Side-chain substitutions in a nanobody against an acyl carrier protein

The target is an acyl carrier protein from Cystobacterineae.

Target sequence: MADIVTEAVAEIRRIVREELEFEGAVEPSHDLLRDLQLDSLGLTVLAVGLENRFRVLLSEEDAQGVRTVEDLARLVAARVEAAKPDVGAHP

Starting nanobody, numbered sequentially rather than by an antibody scheme: QWQLVESGGGLVQAGGSLRLSCTASGRSFGTGVTGWYRQTAGNEREWVAFISIGGRTKYADSVKGRFTISRDNAKNTVYLQMNSLKPEDTAVYYCARHEFRPGAVFATTYWGQGTPVTVSS

Predicted complex (target, then binder):
Amino acid sequence: MADIVTEAVAEIRRIVREELEFEGAVEPSHDLLRDLQLDSLGLTVLAVGLENRFRVLLSEEDAQGVRTVEDLARLVAARVEAAKPDVGAHP
Amino acid sequence: QWQLVESGGGLVQAGGSLRLSCTASGRSFGTGVTGWYRQTAGNEREWVAFISIGGRTKYADSVKGRFTISRDNAKNTVYLQMNSLKPEDTAVYYCARHEFRPGAVFATTYWGQGTPVTVSS
Repeated sequence: MADIVTEAVAEIRRIVREELEFEGAVEPSHDLLRDLQLDSLGLTVLAVGLENRFRVLLSEEDAQGVRTVEDLARLVAARVEAAKPDVGAHP
Repeated sequence: QWQLVESGGGLVQAGGSLRLSCTASGRSFGTGVTGWYRQTAGNEREWVAFISIGGRTKYADSVKGRFTISRDNAKNTVYLQMNSLKPEDTAVYYCARHEFRPGAVFATTYWGQGTPVTVSS
């Protein structure tokens, strides 16, 4: 679980810096809108990239309270845990 | 009711061109991104191109320089001009609309039904 959060932070950083060509540092405490200045296009590319990499769905209903890189990474990790097919109930 | 309808798919020889259209019906949303995606047999759907409400675009590396996304707001239509087509571009192409509420970091996504494109060698 902590490894998934770390992996998600790294993938967020990769997408923001490489695919969206953001020039600044990308740190877990950075606010997605304010610090990374993501507009709707950037948010779309980011969300789709994370969904594809981690095989999860990121829906608007689950996004309440998500403001930072770390918040997003924790949501991704929670969705990965919820998507495990053989062991637990999937909500 | 909100609907997206793709058209313009078909069979084309490698090196050829196609233009796909995605027309939206229903009420307009405040902020949105329109995207083209494609899916080949046995693979996950992948994004191809996005256009923002302000006209900024992004392309997947595999299509840069060959595909152009554009929008006609008066017709609520987004186009994908596909030039220099390769057999690897063979896929079902889907239009999607990503709508954001103010301050939201995730969209509500609306999908079209897809239009198949086959590029023969």

All structures and binding effects described here are computed predictions, and none is an experimental measurement.

The first mutant carries Thr31→Ser in the nanobody's CDR1 loop, where the threonine only grazes the target's Ser40. Predicted binding is essentially unchanged. The serine makes no lasting contact with the target, which suggests that the missing methyl group contributes little. The starting nanobody remains the best design so far.

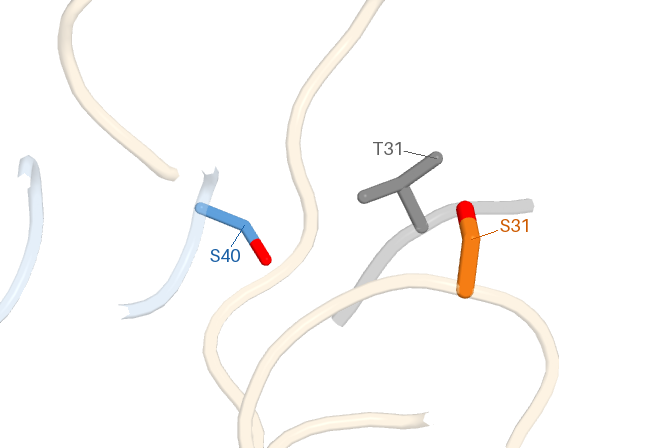
Thr31→Ser beside target Ser40, with the old side chain in gray, the new one in orange and the target residue in blue. Here and below, any dashes link polar atoms that lie close in one sampled model; the discussion ignores those that don't recur across predictions.

In CDR2, Arg56→Tyr replaces an arginine that forms a salt bridge with target Asp39 and rests against target Leu41. The result is a predicted loss. Tyrosine only brushes Leu41 and has no positive charge to offer Asp39, so the missing salt bridge is a likely cause. Arg56 stays.

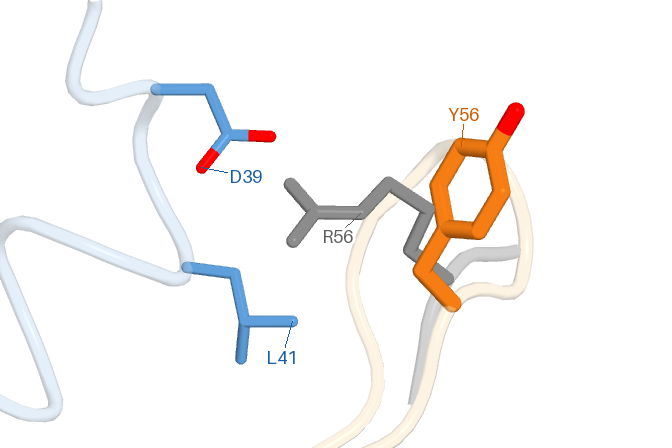
Arg56→Tyr, shown with target Asp39 and Leu41.

His98→Arg changes a CDR3 residue that lies against the target's Thr44. The prediction shows neither gain nor loss. Arginine keeps that contact and adds a hydrogen bond to Thr44, but the nanobody's Phe50 loses its packing against target Leu41 and Val45. The two effects may cancel, and the substitution is not carried forward.

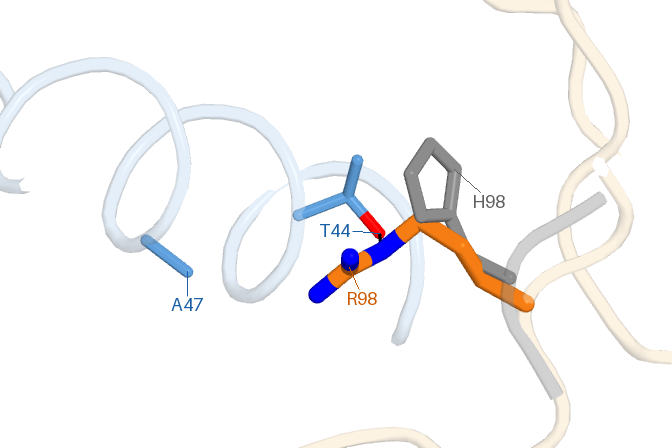
His98→Arg, shown with target Thr44 and Ala47.

Ser52 in CDR2 makes only glancing contact with target Leu41, and the next mutant carries Ser52→Phe. A large predicted loss follows. The mutant cannot be placed reliably on the target, so there are no new contacts to inspect. One plausible reading is that a bulky ring does not fit where the small serine sits. Even a residue that hardly touches the target may have little room to grow.

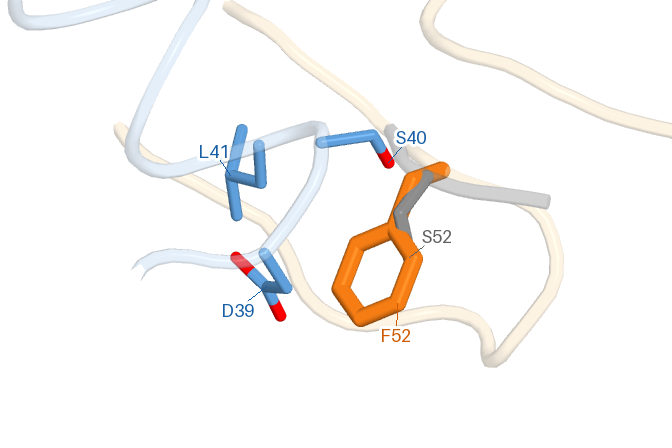
Ser52→Phe near target Asp39, Ser40 and Leu41.

Phe50→Ser, again made on the starting design, removes a CDR2 ring that covers Leu41, Thr44 and Val45 on a target helix. This gives a predicted loss. Serine reaches only Leu41, and the surrounding contacts shift. The nanobody's Trp47 moves from target Val48 to Val45, its Arg56 leaves Leu41, and its Lys58 gives up a hydrogen bond to the backbone of target Glu19. New salt bridges from nanobody Lys58 and Lys64 to target Glu21 apparently cannot make up for uncovering a largely nonpolar patch.

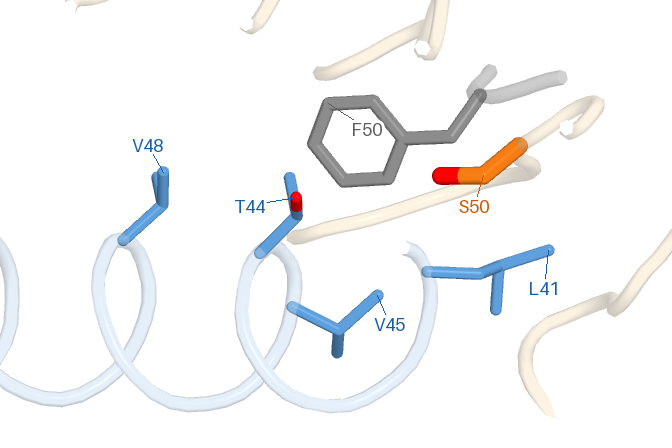
Phe50→Ser with target Leu41, Thr44, Val45 and Val48.

In CDR3, Phe106 nestles among the target's Ala47, Leu58, Ser59, Ala63, Leu72 and Leu75. The substitution Phe106→Asp produces a large predicted loss, and the model finds no dependable binding arrangement. Moving a charged carboxylate out of water and into a mostly hydrophobic pocket is costly, which probably accounts for the result.

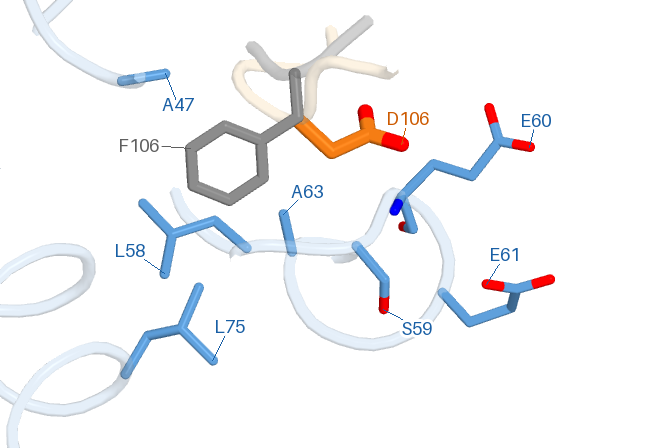
Phe106→Asp among target residues including Ala47, Leu58, Ala63 and Leu75.

Val33→Asn puts an amide in place of a CDR1 valine that touches target Ser40, Leu41 and Thr44. The mutant shows a predicted loss. Asparagine forms a hydrogen bond to Ser40, but the valine's packing is gone, and nanobody Trp47 loses contact with target Val48. A hydrogen bond that water could also supply seems a poor trade for a close nonpolar fit. The starting sequence is still the best design so far.

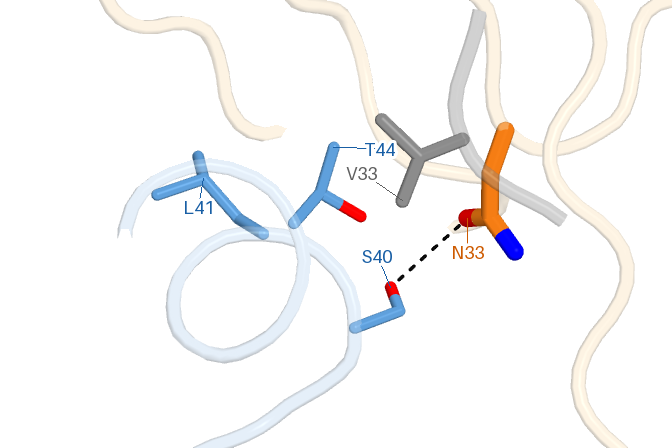
Val33→Asn with target Ser40, Leu41 and Thr44.

Ser52→Gly removes the small CDR2 side chain that skims target Leu41. This brings a predicted gain, and the mutant becomes the best design so far. Glycine has no persistent target contact, and nanobody Val105 stops touching target Leu43, so the contacts do not explain the improvement. Taken with the phenylalanine result, it suggests that this position is short of space, or that glycine's flexible backbone helps the loop settle.

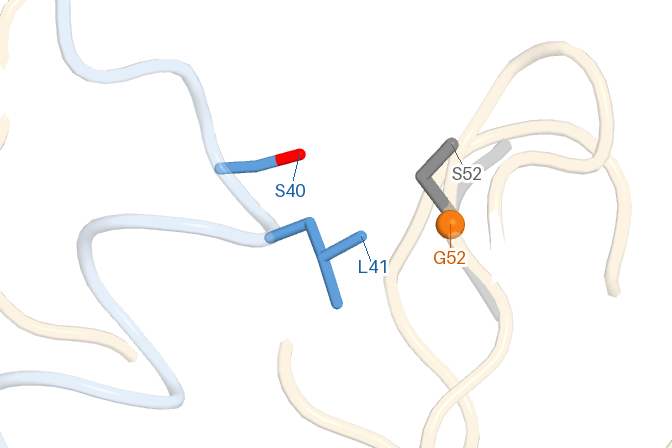
Ser52→Gly beside target Ser40 and Leu41.

With Gly52 in place, Arg101→Lys alters the CDR3 residue that forms a salt bridge with target Glu60. Predicted binding holds level. Lysine makes the same salt bridge and also lies against Glu60, so either positively charged side chain appears to serve. The design keeps Arg101.

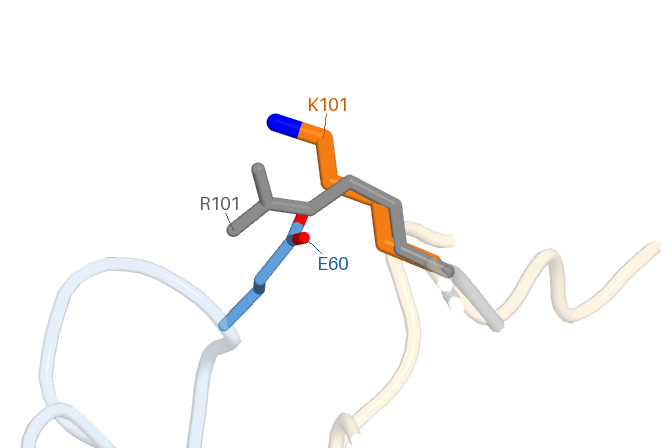
Arg101→Lys opposite target Glu60.

Its CDR3 neighbor Phe100 rests on target Ser40 and Leu43. Making the substitution Phe100→Leu leads to a large predicted loss. Leucine holds on to Ser40 but not Leu43, and nanobody Val105 loses a contact with target Leu32. Being hydrophobic is apparently not enough here: the ring's reach and flat shape may both cover Leu43 and support the rest of the loop.

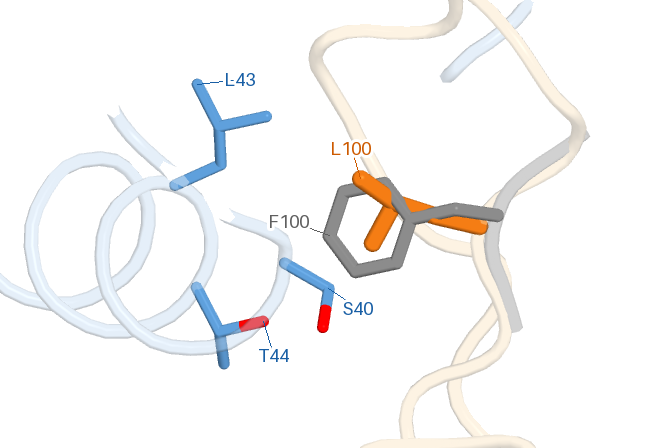
Phe100→Leu with target Ser40, Leu43 and Thr44.

Phe106→Tyr adds a hydroxyl to the CDR3 ring in the target pocket lined by Ala47, Leu58, Ser59, Ala63, Leu72 and Leu75. The outcome is a predicted loss. Tyrosine forms hydrogen bonds to target Glu51 and the backbone of Leu58, and lies along Leu58, Ser59, Glu60 and Ala63, but no longer meets Ala47, Leu72 or Leu75. The hydroxyl probably draws the ring toward polar partners and away from the oily part of the pocket.

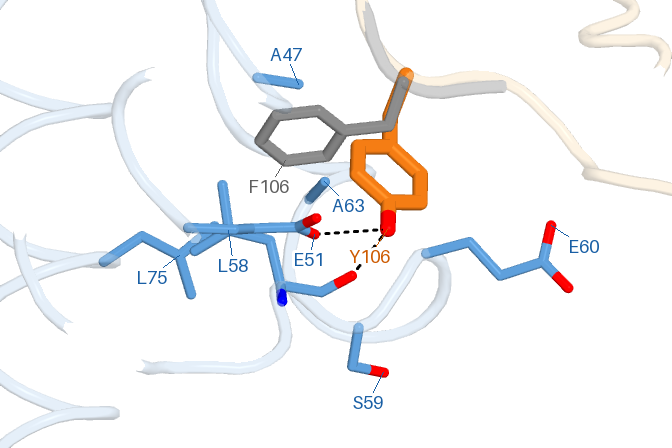
Phe106→Tyr among target residues including Ala47, Glu51, Leu58 and Leu75.

Phe50→Tyr adds a hydroxyl to the CDR2 ring lying over target Leu41, Thr44 and Val45. It registers as a predicted loss. Tyrosine touches the same residues, so the contacts offer no explanation. There may be a cost to holding a polar group near this surface without a hydrogen-bond partner on the target.

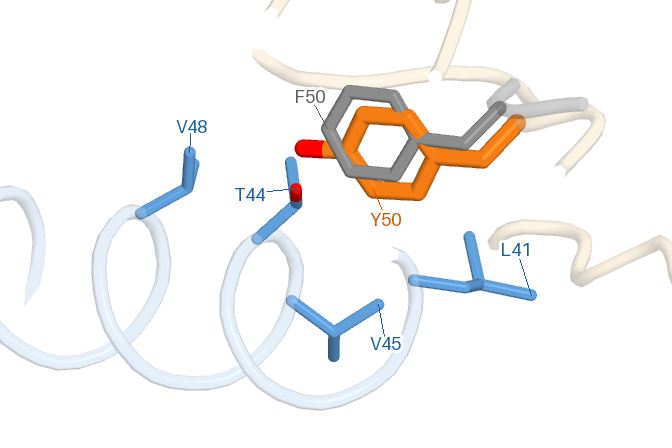
Phe50→Tyr with target Leu41, Thr44, Val45 and Val48.

Phe106→Asn puts a small, neutral amide in place of the CDR3 ring that reaches target Leu58, Leu72, Leu75 and their pocket neighbors. The model returns a predicted loss. Asparagine touches only target Glu60 and Ala63, and nanobody Arg101 loses its salt bridge to Glu60. The pocket seems to disfavor polar side chains even when they are uncharged, although the penalty is milder than with aspartate.

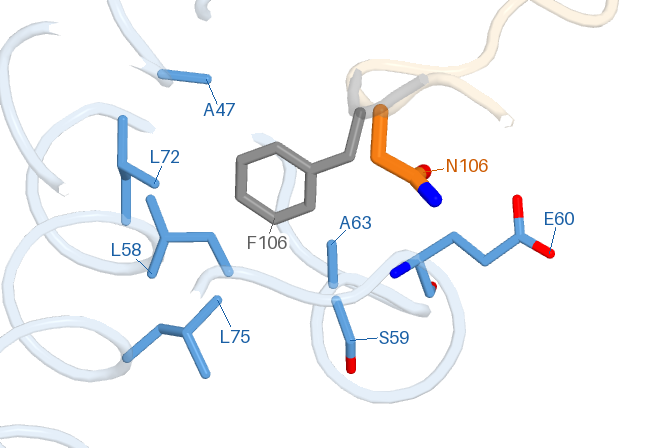
Phe106→Asn among target residues including Leu58, Glu60, Ala63 and Leu72.

Arg56→Tyr now appears in the Gly52 design, where the CDR2 arginine still pairs with target Asp39 and leans on Leu41. Here the predicted loss is large. As before, tyrosine forfeits the salt bridge and scarcely reaches Leu41, which supports a role for the charge pair. The contacts do not show why the cost is greater in this background. The design with Ser52→Gly alone remains the best so far.

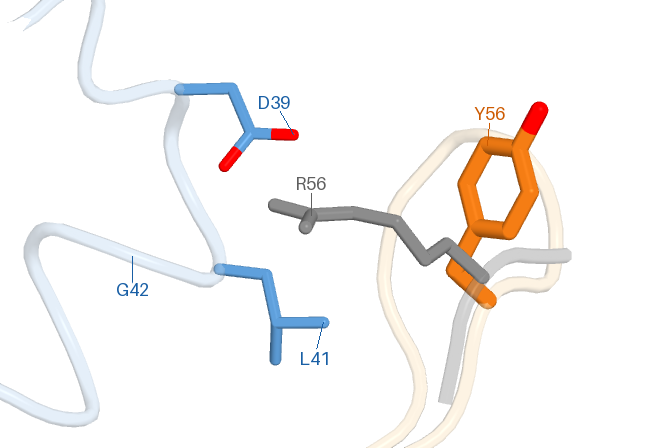
Arg56→Tyr with target Asp39, Leu41 and Gly42.

Ile53→Asp swaps a hydrophobic CDR2 side chain, in marginal contact with target Ser40, for a short acidic one. The change yields a predicted gain, and Asp53 joins Gly52 in the best design so far. The aspartate has no stable contact with the target, but the backbone of nanobody Gly32 gains a hydrogen bond to Ser40. The benefit may therefore be indirect, with the removal of isoleucine letting CDR1 sit closer to the target.

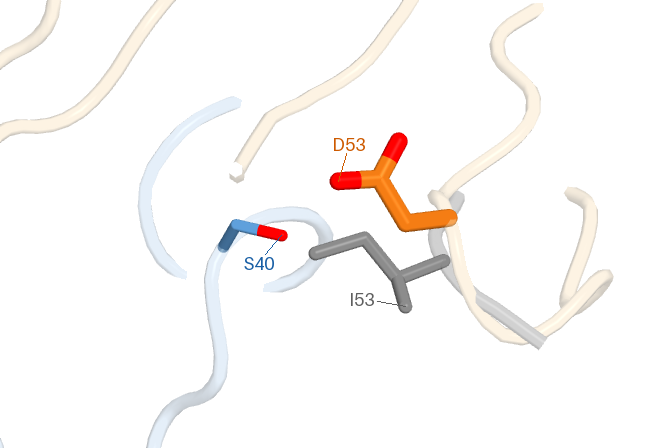
Ile53→Asp near target Ser40.

In this design, the nanobody's Phe50 spans target Leu41, Thr44, Val45 and Val48. Phe50→His, which supplies a smaller and more polar ring, results in a predicted loss. Histidine retains Leu41 and Thr44 but misses the valines, and nanobody Lys58 comes away from Leu41. Together with serine and tyrosine, this points to a need for a broad, wholly nonpolar side chain, and Phe50 stays.

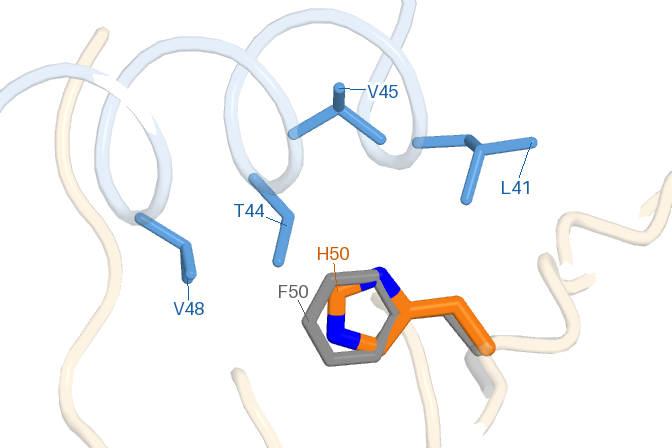
Phe50→His with target Leu41, Thr44, Val45 and Val48.

Phe106→Leu exchanges the CDR3 ring, now touching target Leu58, Ser59, Ala63, Leu72 and Leu75, for a smaller branched side chain. A predicted gain makes this the best design so far. Leucine keeps Leu58, Ser59 and Ala63 without reaching Leu72 or Leu75, so added contact is not the reason. Unlike aspartate, asparagine and tyrosine, it has an entirely nonpolar side chain, and it may fit the pocket with less strain than phenylalanine.

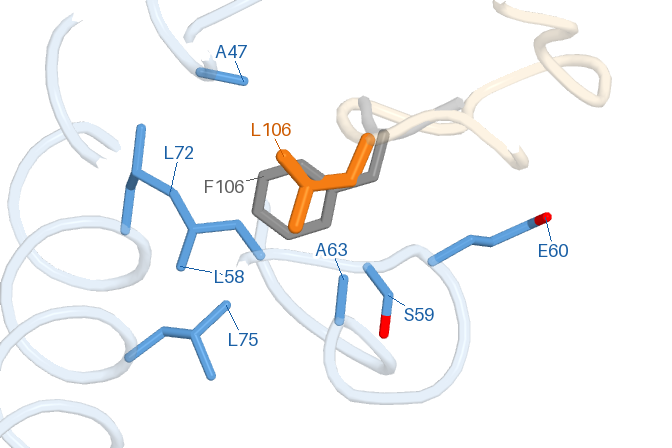
Phe106→Leu among target residues including Leu58, Ser59, Ala63, Leu72 and Leu75.

Lys58→Ala shortens a CDR2 lysine that forms a hydrogen bond to the backbone of target Glu19 and lies against target Leu41 and Val45. There is no clear change in predicted binding. Alanine still touches Leu41, while the hydrogen bond disappears and neither it nor nanobody Phe50 contacts Val45. The lysine's interactions seem to add little overall, perhaps because fixing a long, flexible side chain has its own cost. Lys58 is retained.

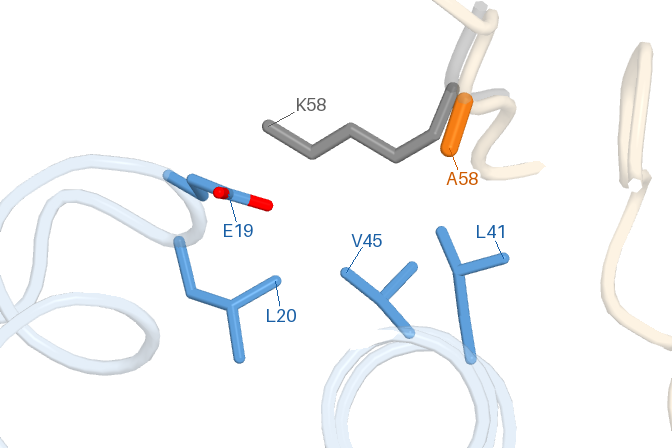
Lys58→Ala with target Glu19, Leu20, Leu41 and Val45.

The best design overall combines Ser52→Gly, Ile53→Asp and Phe106→Leu. It shows a large predicted gain over the starting nanobody, and its interface is modelled with confidence.

Final sequence: QWQLVESGGGLVQAGGSLRLSCTASGRSFGTGVTGWYRQTAGNEREWVAFIGDGGRTKYADSVKGRFTISRDNAKNTVYLQMNSLKPEDTAVYYCARHEFRPGAVLATTYWGQGTPVTVSS

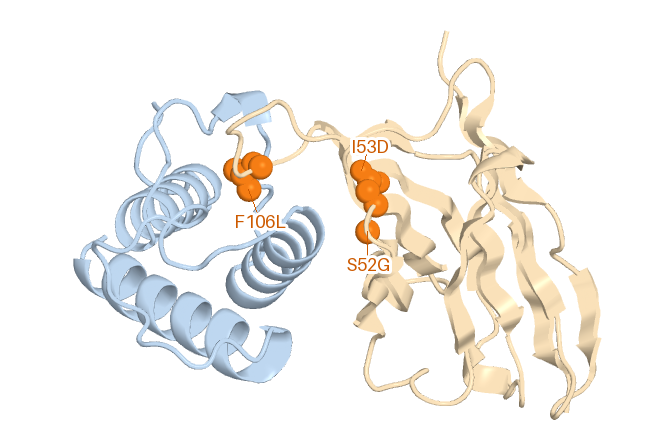
The whole final complex, with the target in pale blue, the nanobody in pale orange and the substitutions Ser52→Gly, Ile53→Asp and Phe106→Leu as orange spheres.

The predictions favor a binder that covers the target helix from Ser40 to Val48 with well-fitted nonpolar side chains. The nanobody's Val33, Phe50 and Phe100 do much of this work, with Trp47 and His98 alongside. Phenylalanine is preferred to serine, tyrosine and histidine at position 50, and strongly preferred to leucine at 100. At binder position 106, facing the target pocket around Leu58 and Ala63, leucine is preferred to phenylalanine, so the best hydrophobic shape depends on the site.

Around this core, the predictions favor complementary charges. Binder Arg56 pairs with target Asp39, and either arginine or lysine at 101 pairs with target Glu60. The final model also has hydrogen bonds from the binder's Ala107 backbone and Thr108 to Glu60, and a salt bridge from its Glu44 to target Arg55, though no mutant tests these. Two binder positions help without steady contact: glycine is favored at 52, and aspartate over isoleucine at 53. Positions 31, 58 and 98 each tolerate the one alternative tried.

The changes to avoid in the binder, according to these predictions, are bulk at 52, polar groups at 33, 50 or 106, removal of the ring at 100, and loss of the positive charge at 56. An extra hydrogen bond or salt bridge is not expected to help when it comes at the expense of nonpolar packing on this target.